Designing a minibinder for a sigma-54-dependent Fis family regulator

The target is a sigma-54-dependent Fis family transcriptional regulator from Pedobacter jamesrossensis, possibly just one domain of the full protein.

Target sequence: MNVFPISLPPLRNRKIDIPVLATYFLEKFAKKSNRNLTGFSKKAIGSMMAYNWPGNVRELEHLIERQVVMATGAIIKEIQIPNDANKITSKSVNMVKTISENERDHIFTVLELCNGKISGTNGAAKMLGVPATTLNSKIKKLGFAKKHVF

Starting binder, 93 residues: SLALLKELFQAAAIQIEARLRAMRQRRSAKKDDIEKAIKAFRELFTEWIEEADSEKEKRLFKKIFRRFLSRMAKAGFDPELIKKMMEIVDETQ

In silico complex, binder last:
Amino acid sequence: MNVFPISLPPLRNRKIDIPVLATYFLEKFAKKSNRNLTGFSKKAIGSMMAYNWPGNVRELEHLIERQVVMATGAIIKEIQIPNDANKITSKSVNMVKTISENERDHIFTVLELCNGKISGTNGAAKMLGVPATTLNSKIKKLGFAKKHVF
Amino acid sequence: SLALLKELFQAAAIQIEARLRAMRQRRSAKKDDIEKAIKAFRELFTEWIEEADSEKEKRLFKKIFRRFLSRMAKAGFDPELIKKMMEIVDETQ
């Protein structure tokens, strides 16, 4: 699929998309781990919508993956926001992006800005300064091509 | 505030919508998938109602969800699934 279903800029500016993405990641990781996870409580959703998501969609994905690993019941009732006090030390050493990770994150951000549109005047390919065929190849290589949403 | 509550209730409904859309993409509106979706909705909606701070909040939440489910029915989602979900909204205390 060439269209990413995520709308525009940082998650903090489009908070209504957070429940959509969180549900998608929950179902993806729960299926991979053969877990019976039903969804999120209202409190958990509220916590996710109140956070600023400095790492955007990638940060949300990693948080949900951790929540699936740590889940003890069918409903995730609380979301643990990463501790900012330890973030700088760990981030400066363990979170240095590889060139590939940086490219992936940049492409992801631009796709979000373009509502997943690849080609055309308002498409991600034009914004990234590459042919649409080149962008499609990069998306495929990066592994966020079409997956079933469960 | 009332606006914040509506935003949170909208987010809860969107969690359900995402699940319904995933079912349509799988081309698997099998009886088993429908039963699982109804069971999941019952568990979630019961949890959400139990989290409510007041009877006024519960009534507002149910009202928003009835409107949401009516919209999903008009959008062509499985009518029996939507009917069952509406029954759950009406019967949950």
């Amino acid at each position: 699929m060439n269209v990413f279903p995520i709308s525009l800029p940082p998650l903090r500016n489009r908070k209504i998309d957070i429940p959509v993405l969180a549900t998608y990641f929950l179902e993806k990781f729960a299926k991979k781990s053969n877990r019976n996870l039903t969804g999120f409580s209202k409190k958990a959703i509220g916590s996710m919508m109140a956070y600023n998501w400095p790492g955007n969609v990638r940060e949300l994905e990693h948080l949900i993956e951790r929540q699936v690993v740590m889940a003890t019941g069918a409903i995730i009732k609380e979301i643990q926001i990463p501790n900012d006090a330890n973030k700088i030390t760990s981030k400066s050493v363990n979170m240095v992006k590889t060139i590939s990770e940086n490219e992936r994150d940049h492409i992801f951000t631009v796709l979000e800005l373009c509502n997943g549109k690849i080609s055309g005047t308002n498409g991600a390919a034009k914004m990234l300064g590459v042919p649409a065929t080149t962008l499609n190849s990069k998306i495929k290589k990066l592994g966020f091509a079409k997956k079933h949403v469960f | 505030s009332l606006a914040l509550l509506k935003e949170l209730f909208q987010a809860a409904a969107i969690q359900i919508e995402a699940r319904l859309r995933a079912m349509r993409q799988r081309r698997s509106a099998k009886k088993d998938d429908i039963e699982k979706a109804i069971k999941a909705f019952r568990e979630l909606f019961t949890e959400w109602i139990e989290e409510a701070d007041s009877e006024k909040e519960k009534r507002l939440f149910k009202k928003i969800f009835r409107r949401f489910l009516s919209r999903m029915a008009k959008a062509g989602f499985d009518p029996e699934l939507i009917k069952k979900m509406m029954e759950i909204v009406d019967e949950t205390q």

The site spans a target helix bearing I16, P19, V20, T23 and E27, a loop from L37 to S41, and a helix bearing K42, K43, I45 and M49, with I75 and K77 alongside. The starting binder meets it mainly through its first two helices. All structures and outcomes here are computed, and none has been checked by experiment. Each mutant is built on the baseline, the best design so far, and compared with it.

1. With E7M and E57D introduced, the predicted affinity of the binder for the target falls. In the baseline, E7 on helix 1 rests against target M49, and E57 on helix 3 forms a salt bridge with target K42. The mutant cannot be placed reliably, so its contacts are unknown. Methionine should suit a nonpolar neighbour, whereas the shorter aspartate may fail to reach the lysine, but this pair does not separate the two effects. Neither change is kept.

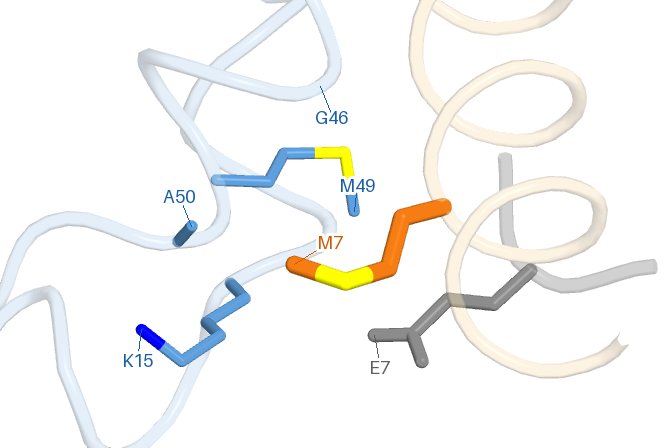
E7M overlaid on the earlier pose near target K15, G46, M49 and A50, with the old side chain gray, the new one orange and target residues blue. Throughout, dashed lines are the polar contacts of just the one model drawn; the description keeps to bonds found in a majority of the models.

2. The Q25R mutant's affinity for the target is estimated to be lower than that of the baseline. Q25, on helix 1, has no lasting contact with the target, and with the longer, positively charged arginine the binding mode becomes uncertain. The contacts do not explain the loss. The starting design remains the baseline.

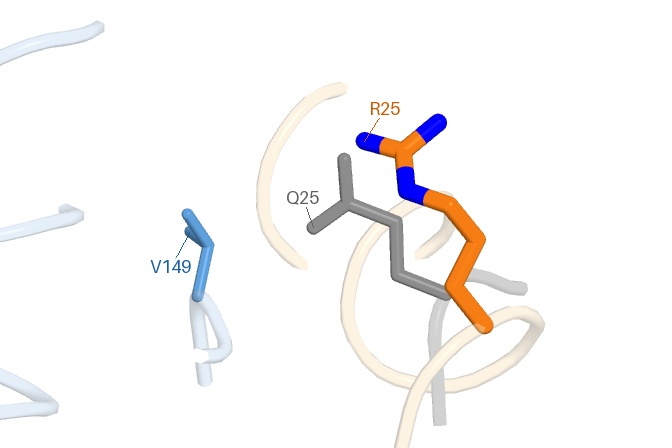
Q25R overlaid on the earlier pose, with target V149.

3. Under A11L and E43Q, interaction with the target is expected to be disfavoured. A11 on helix 1 sits against target P19 and M49, while E43 on helix 2 hydrogen-bonds to target T38. No dependable arrangement emerges for the mutant. Leucine may be too bulky for the space alanine fills, though the loss of charge at position 43 could also contribute. Both changes are dropped.

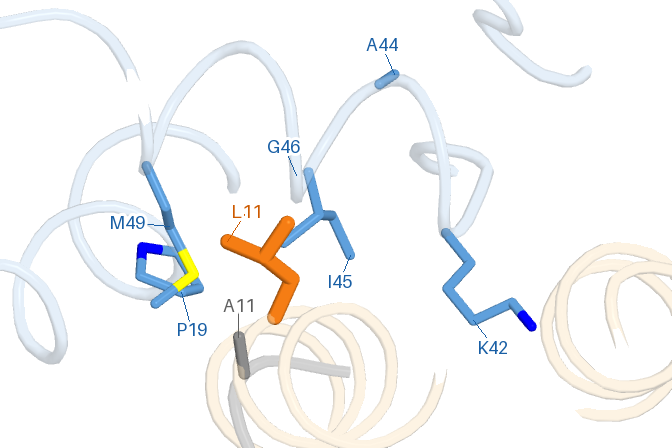
A11L overlaid on the earlier pose, among target residues including P19, I45 and M49.

4. T46S is predicted to weaken binding to the target. T46 lies on helix 2 and makes no persistent target contact, yet removing its methyl group leaves the placement of the binder in doubt. An effect on the binder's own packing is conceivable, but the interface offers no explanation. T46 stays.

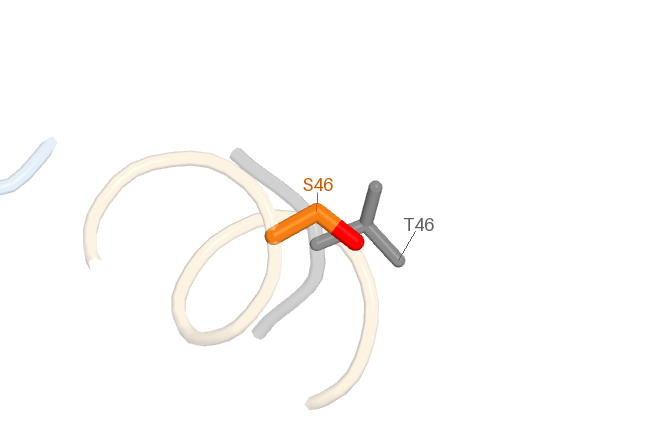
T46S overlaid on the earlier pose, with no target residue near enough to draw.

5. The modelled interaction made by the A12L and E43D mutant gains a great deal of strength over the baseline. A12 on helix 1 only grazes target I45, and L12 has no steady target contact. On helix 2, D43 gives up the hydrogen bond from E43 to target T38 and just brushes target I75. Elsewhere, binder R19 gains a hydrogen bond to the backbone of target L37. These small shifts hardly account for so large a gain. The pair may help the helices settle against the target loop, but neither change can be credited alone. Both enter the baseline.

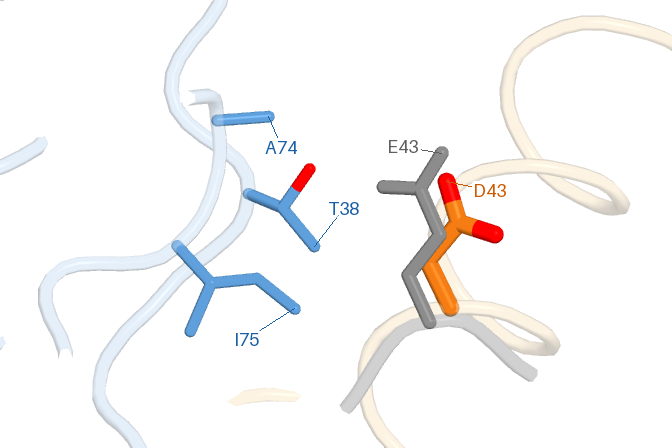
E43D beside target T38, A74 and I75.

6. The complex between the target and the E47V and E57R mutant is predicted to bind far less tightly than the baseline. E47 on helix 2 lies against target S41, I75 and K77 and forms a salt bridge with K77, while E57 pairs with target K42. The mutant has no trustworthy docking. Valine cannot form a salt bridge and arginine would bring like charges together, so lost charge complementarity is a likely cause, with each change's share unknown. Both glutamates stay.

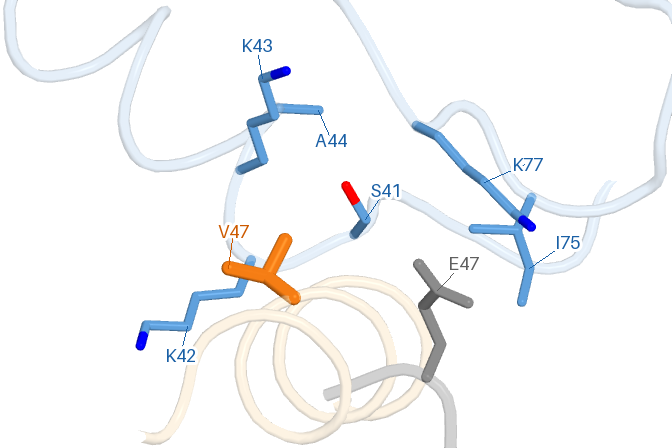
E47V overlaid on the earlier pose, with target residues including S41, I75 and K77.

7. With L44F introduced, the computed affinity drops sharply. L44 on helix 2 nestles against target T38, G39 and I75, and with phenylalanine the binder no longer settles into a clear position. Both side chains are hydrophobic, which suggests that shape matters: a rigid ring may not fit where the branched leucine lies close to the loop backbone. L44 is retained.

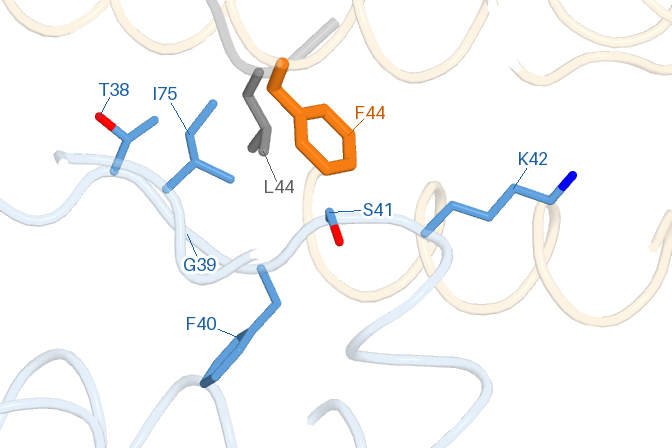
L44F overlaid on the earlier pose, with target residues including T38, G39 and I75.

8. The affinity of the A40S and F61M mutant is estimated to be far below that of the baseline. Binder A40 on helix 2 touches target T38, and F61 on helix 3 makes only glancing contact with target K42. The new contacts cannot be read with confidence. Serine favours a helix less than alanine does, and losing the aromatic ring might loosen the binder's fold, so either could be responsible. The baseline stands.

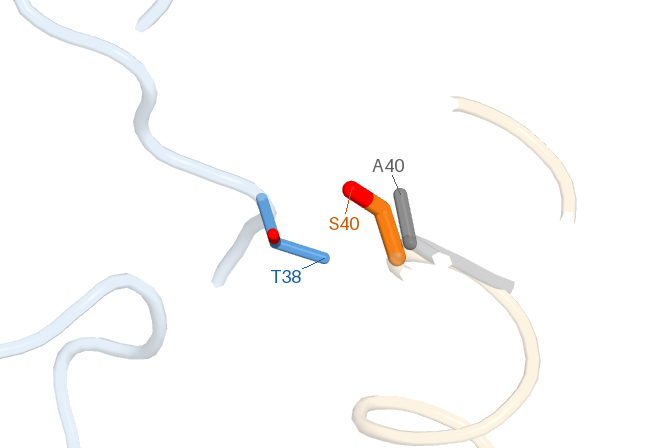
A40S overlaid on the earlier pose, next to target T38.

9. Under L44R and E51Q, interaction with the target is expected to be strongly disfavoured. L44 covers target T38, G39 and I75. E51, further along helix 2, hydrogen-bonds to target S41 and to the backbone of target K42 and K43, at the start of a helix, where exposed amide groups welcome a negative charge. The mutant's position is unresolved. Arginine puts a large, charged group in a close-fitting spot and glutamine removes the charge that caps the helix; either or both may do the damage. Neither is carried forward.

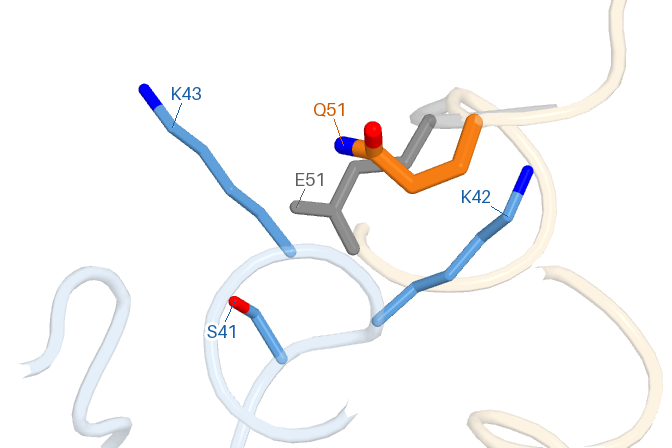
E51Q overlaid on the earlier pose, by target S41, K42 and K43.

10. A37G leaves predicted binding essentially unchanged. This helix 2 position has no regular contact with the target as either alanine or glycine. Glycine tends to destabilise helices, but no clear cost shows here. With nothing gained, A37 remains.

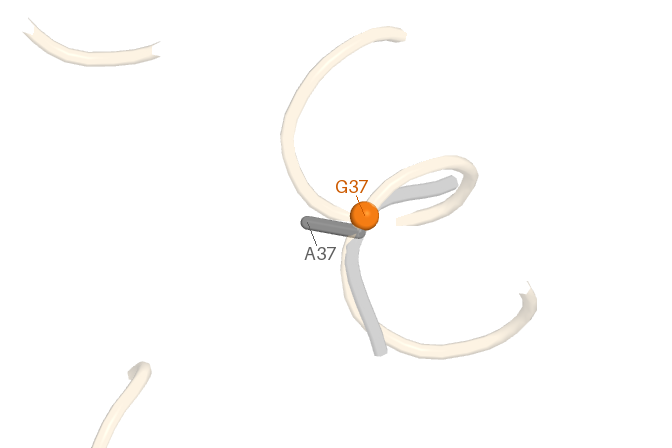
A37G, with no target residue within drawing range.

11. The modelled interaction made by the Q15M and R21W mutant loses much of its strength against the baseline. Q15 on helix 1 leans on target F40 and hydrogen-bonds to its backbone, while R21 on the same helix has no stable target contact. No reliable complex is obtained. Methionine is similar in length to glutamine but lacks the amide for that bond, a plausible cause, although the bulky tryptophan may contribute. Both changes are discarded.

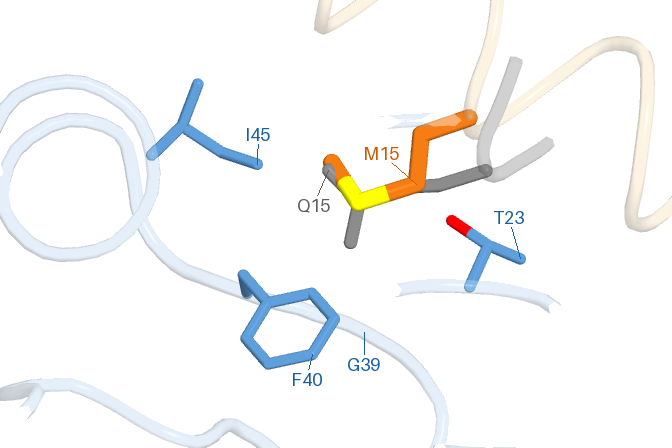
Q15M with target T23, G39, F40 and I45.

12. The complex with the A40Q mutant is predicted to bind far less tightly than the baseline. The small alanine on helix 2 sits against target T38, and with glutamine the docking becomes ambiguous. This longer side chain may be hard to accommodate beside the loop, though no new contacts are available to confirm it. The change is not kept.

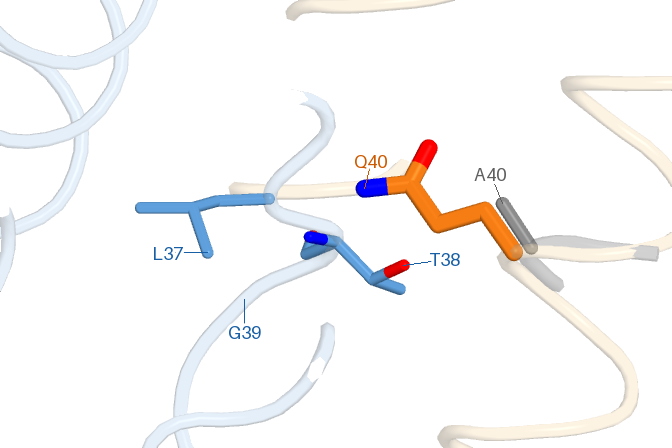
A40Q overlaid on the earlier pose, alongside target L37, T38 and G39.

13. With Q15N and D53P introduced, the predicted affinity falls steeply. Q15 supplies the hydrogen bond to the backbone of target F40, and D53, in the loop after helix 2, forms a salt bridge with target K42. The mutant finds no convincing position. Asparagine keeps the amide but may not reach, while proline removes a charge and constrains the loop. Both replacements of Q15 come with a second change, so its importance remains an inference. The baseline is unchanged.

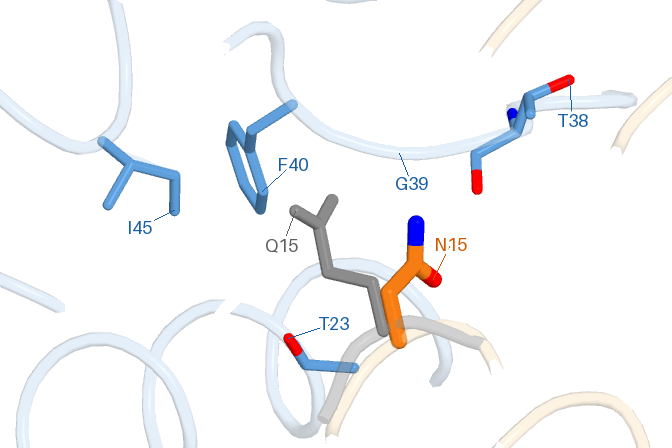
Q15N overlaid on the earlier pose, with target residues including T23, G39 and F40.

14. The E7L mutant's affinity is estimated to be higher than that of the baseline. Like the glutamate before it, L7 on helix 1 rests on target M49, and binder I14 now gains contact with target I16. A hydrophobic side chain probably suits this nonpolar patch better than a carboxylate does. Methionine in mutant 1 is also hydrophobic, but it comes with E57D on an earlier baseline and so is not a clean comparison. E7L joins the baseline.

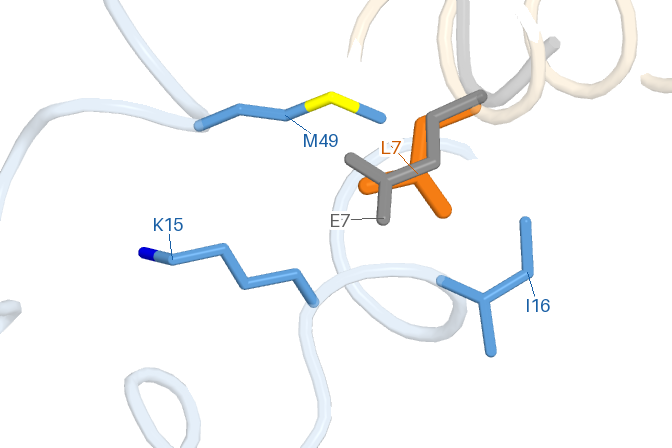
E7L near target K15, I16 and M49.

15. Under A40N, interaction with the target is expected to be largely unaffected. Binder A40 only skims target T38 in this baseline, whereas N40 lies against it and adds a hydrogen bond. Meanwhile, binder I14 loses its contact with target I16, and E51 its packing against target S41, which may offset the gain. The position can therefore take a polar residue larger than alanine. Its contrast with A40Q could reflect the shorter side chain or the different baseline. A40 is kept.

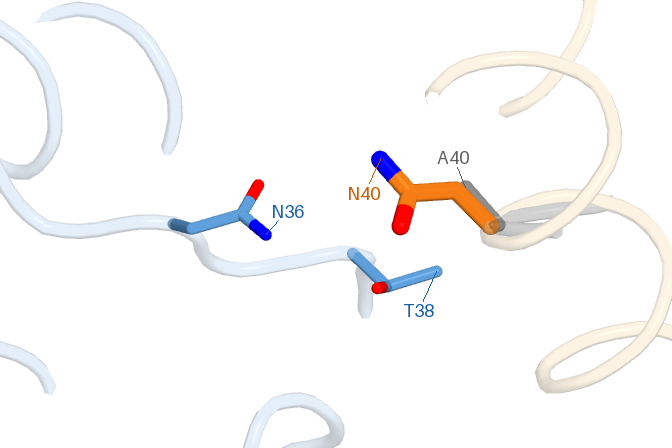
A40N next to target N36 and T38.

16. E57D weakens the predicted binding. E57 on helix 3 forms a salt bridge with target K42, but D57 holds no steady target contact, and binder E51 also loses its packing against target S41. The charge is the same and the side chain is one methylene shorter, so reach appears to matter. This may also explain part of the loss in mutant 1. E57 stays.

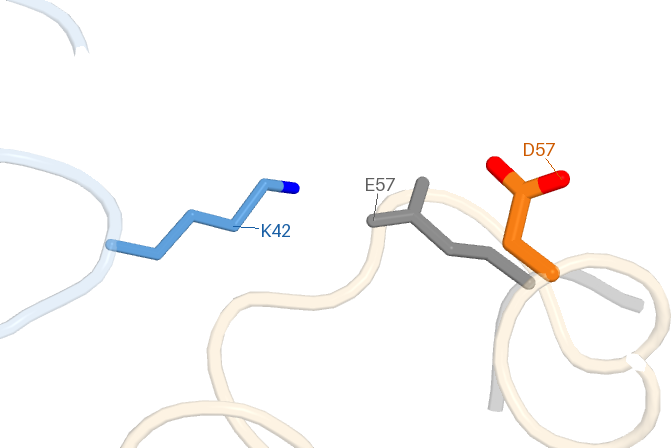
E57D with target K42.

17. The modelled interaction made by the R19H and Q25R mutant gains strength over the baseline. On helix 1, R19 hydrogen-bonds to the backbone of target L37 and T38; H19 keeps the bond to T38 and also lies against that residue. R25 forms a salt bridge with target E27, where Q25 has no lasting contact. Binder I14 loses touch with target I16. The closer fit at the loop and the new charge pair may outweigh the losses, but their shares are unknown. Since Q25R alone does worse in mutant 2, its value seems to depend on the surrounding sequence. Both changes are kept.

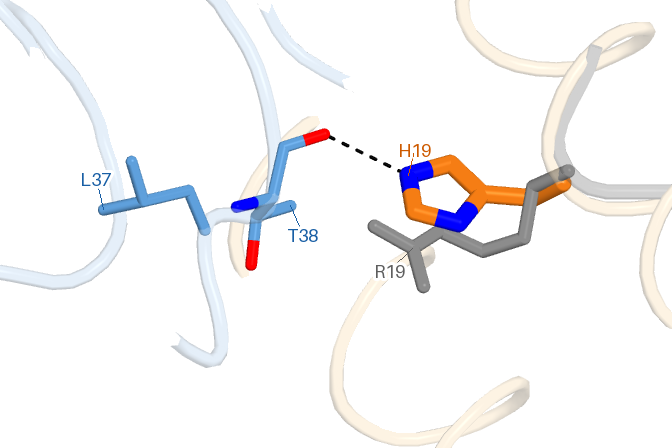
R19H by target L37 and T38, with the old binder overlaid on the new pose.

The best design overall carries E7L, A12L, R19H, Q25R and E43D. It is predicted to bind far better than the start, with a confidently modelled interface.

Final sequence: SLALLKLLFQALAIQIEAHLRAMRRRRSAKKDDIEKAIKAFRDLFTEWIEEADSEKEKRLFKKIFRRFLSRMAKAGFDPELIKKMMEIVDETQ

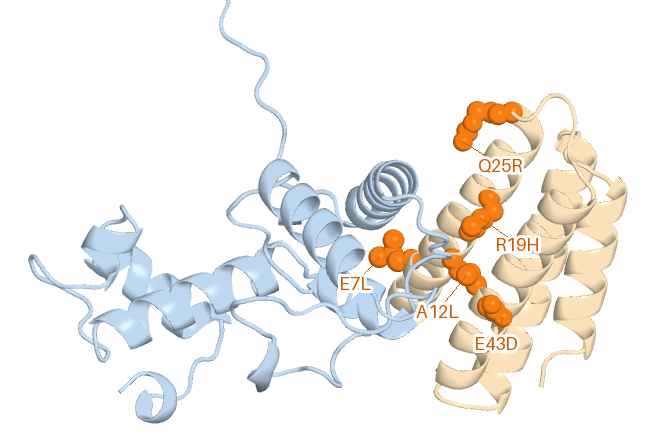
The final complex, with the target pale blue, the binder pale orange and the side chains that differ from the start as orange spheres.

The predictions favour a binder that covers the target's nonpolar patch with helix 1. In the final model, binder L7 and Q10 meet target I16, A11 meets P19 and I45, and I14 meets P19 and V20. Leucine is preferred to glutamate at position 7, and position 11 is probably best left small. Along the target loop, the favoured design offers hydrogen bonds to the backbone, from binder Q15 and W48 to F40 and from H19 to T38, with L44 fitted against target T38, G39 and I75.

Around this centre, the models favour complementary charges with enough reach: binder E47 for target K77, D53 and E57 for target K42, and E51 to cap the target helix at K42 and K43. R25 pairs with target E27, but is favoured only together with H19 in the later design. Likewise, L12 and D43 are supported only as a pair, despite making little direct contact.

The clearest changes to avoid, on these predictions, are phenylalanine at binder position 44, glutamine at 40, aspartate at 57 and serine at 46. Paired changes also argue, less directly, against replacing Q15 or removing the negative charges that face the target's lysines.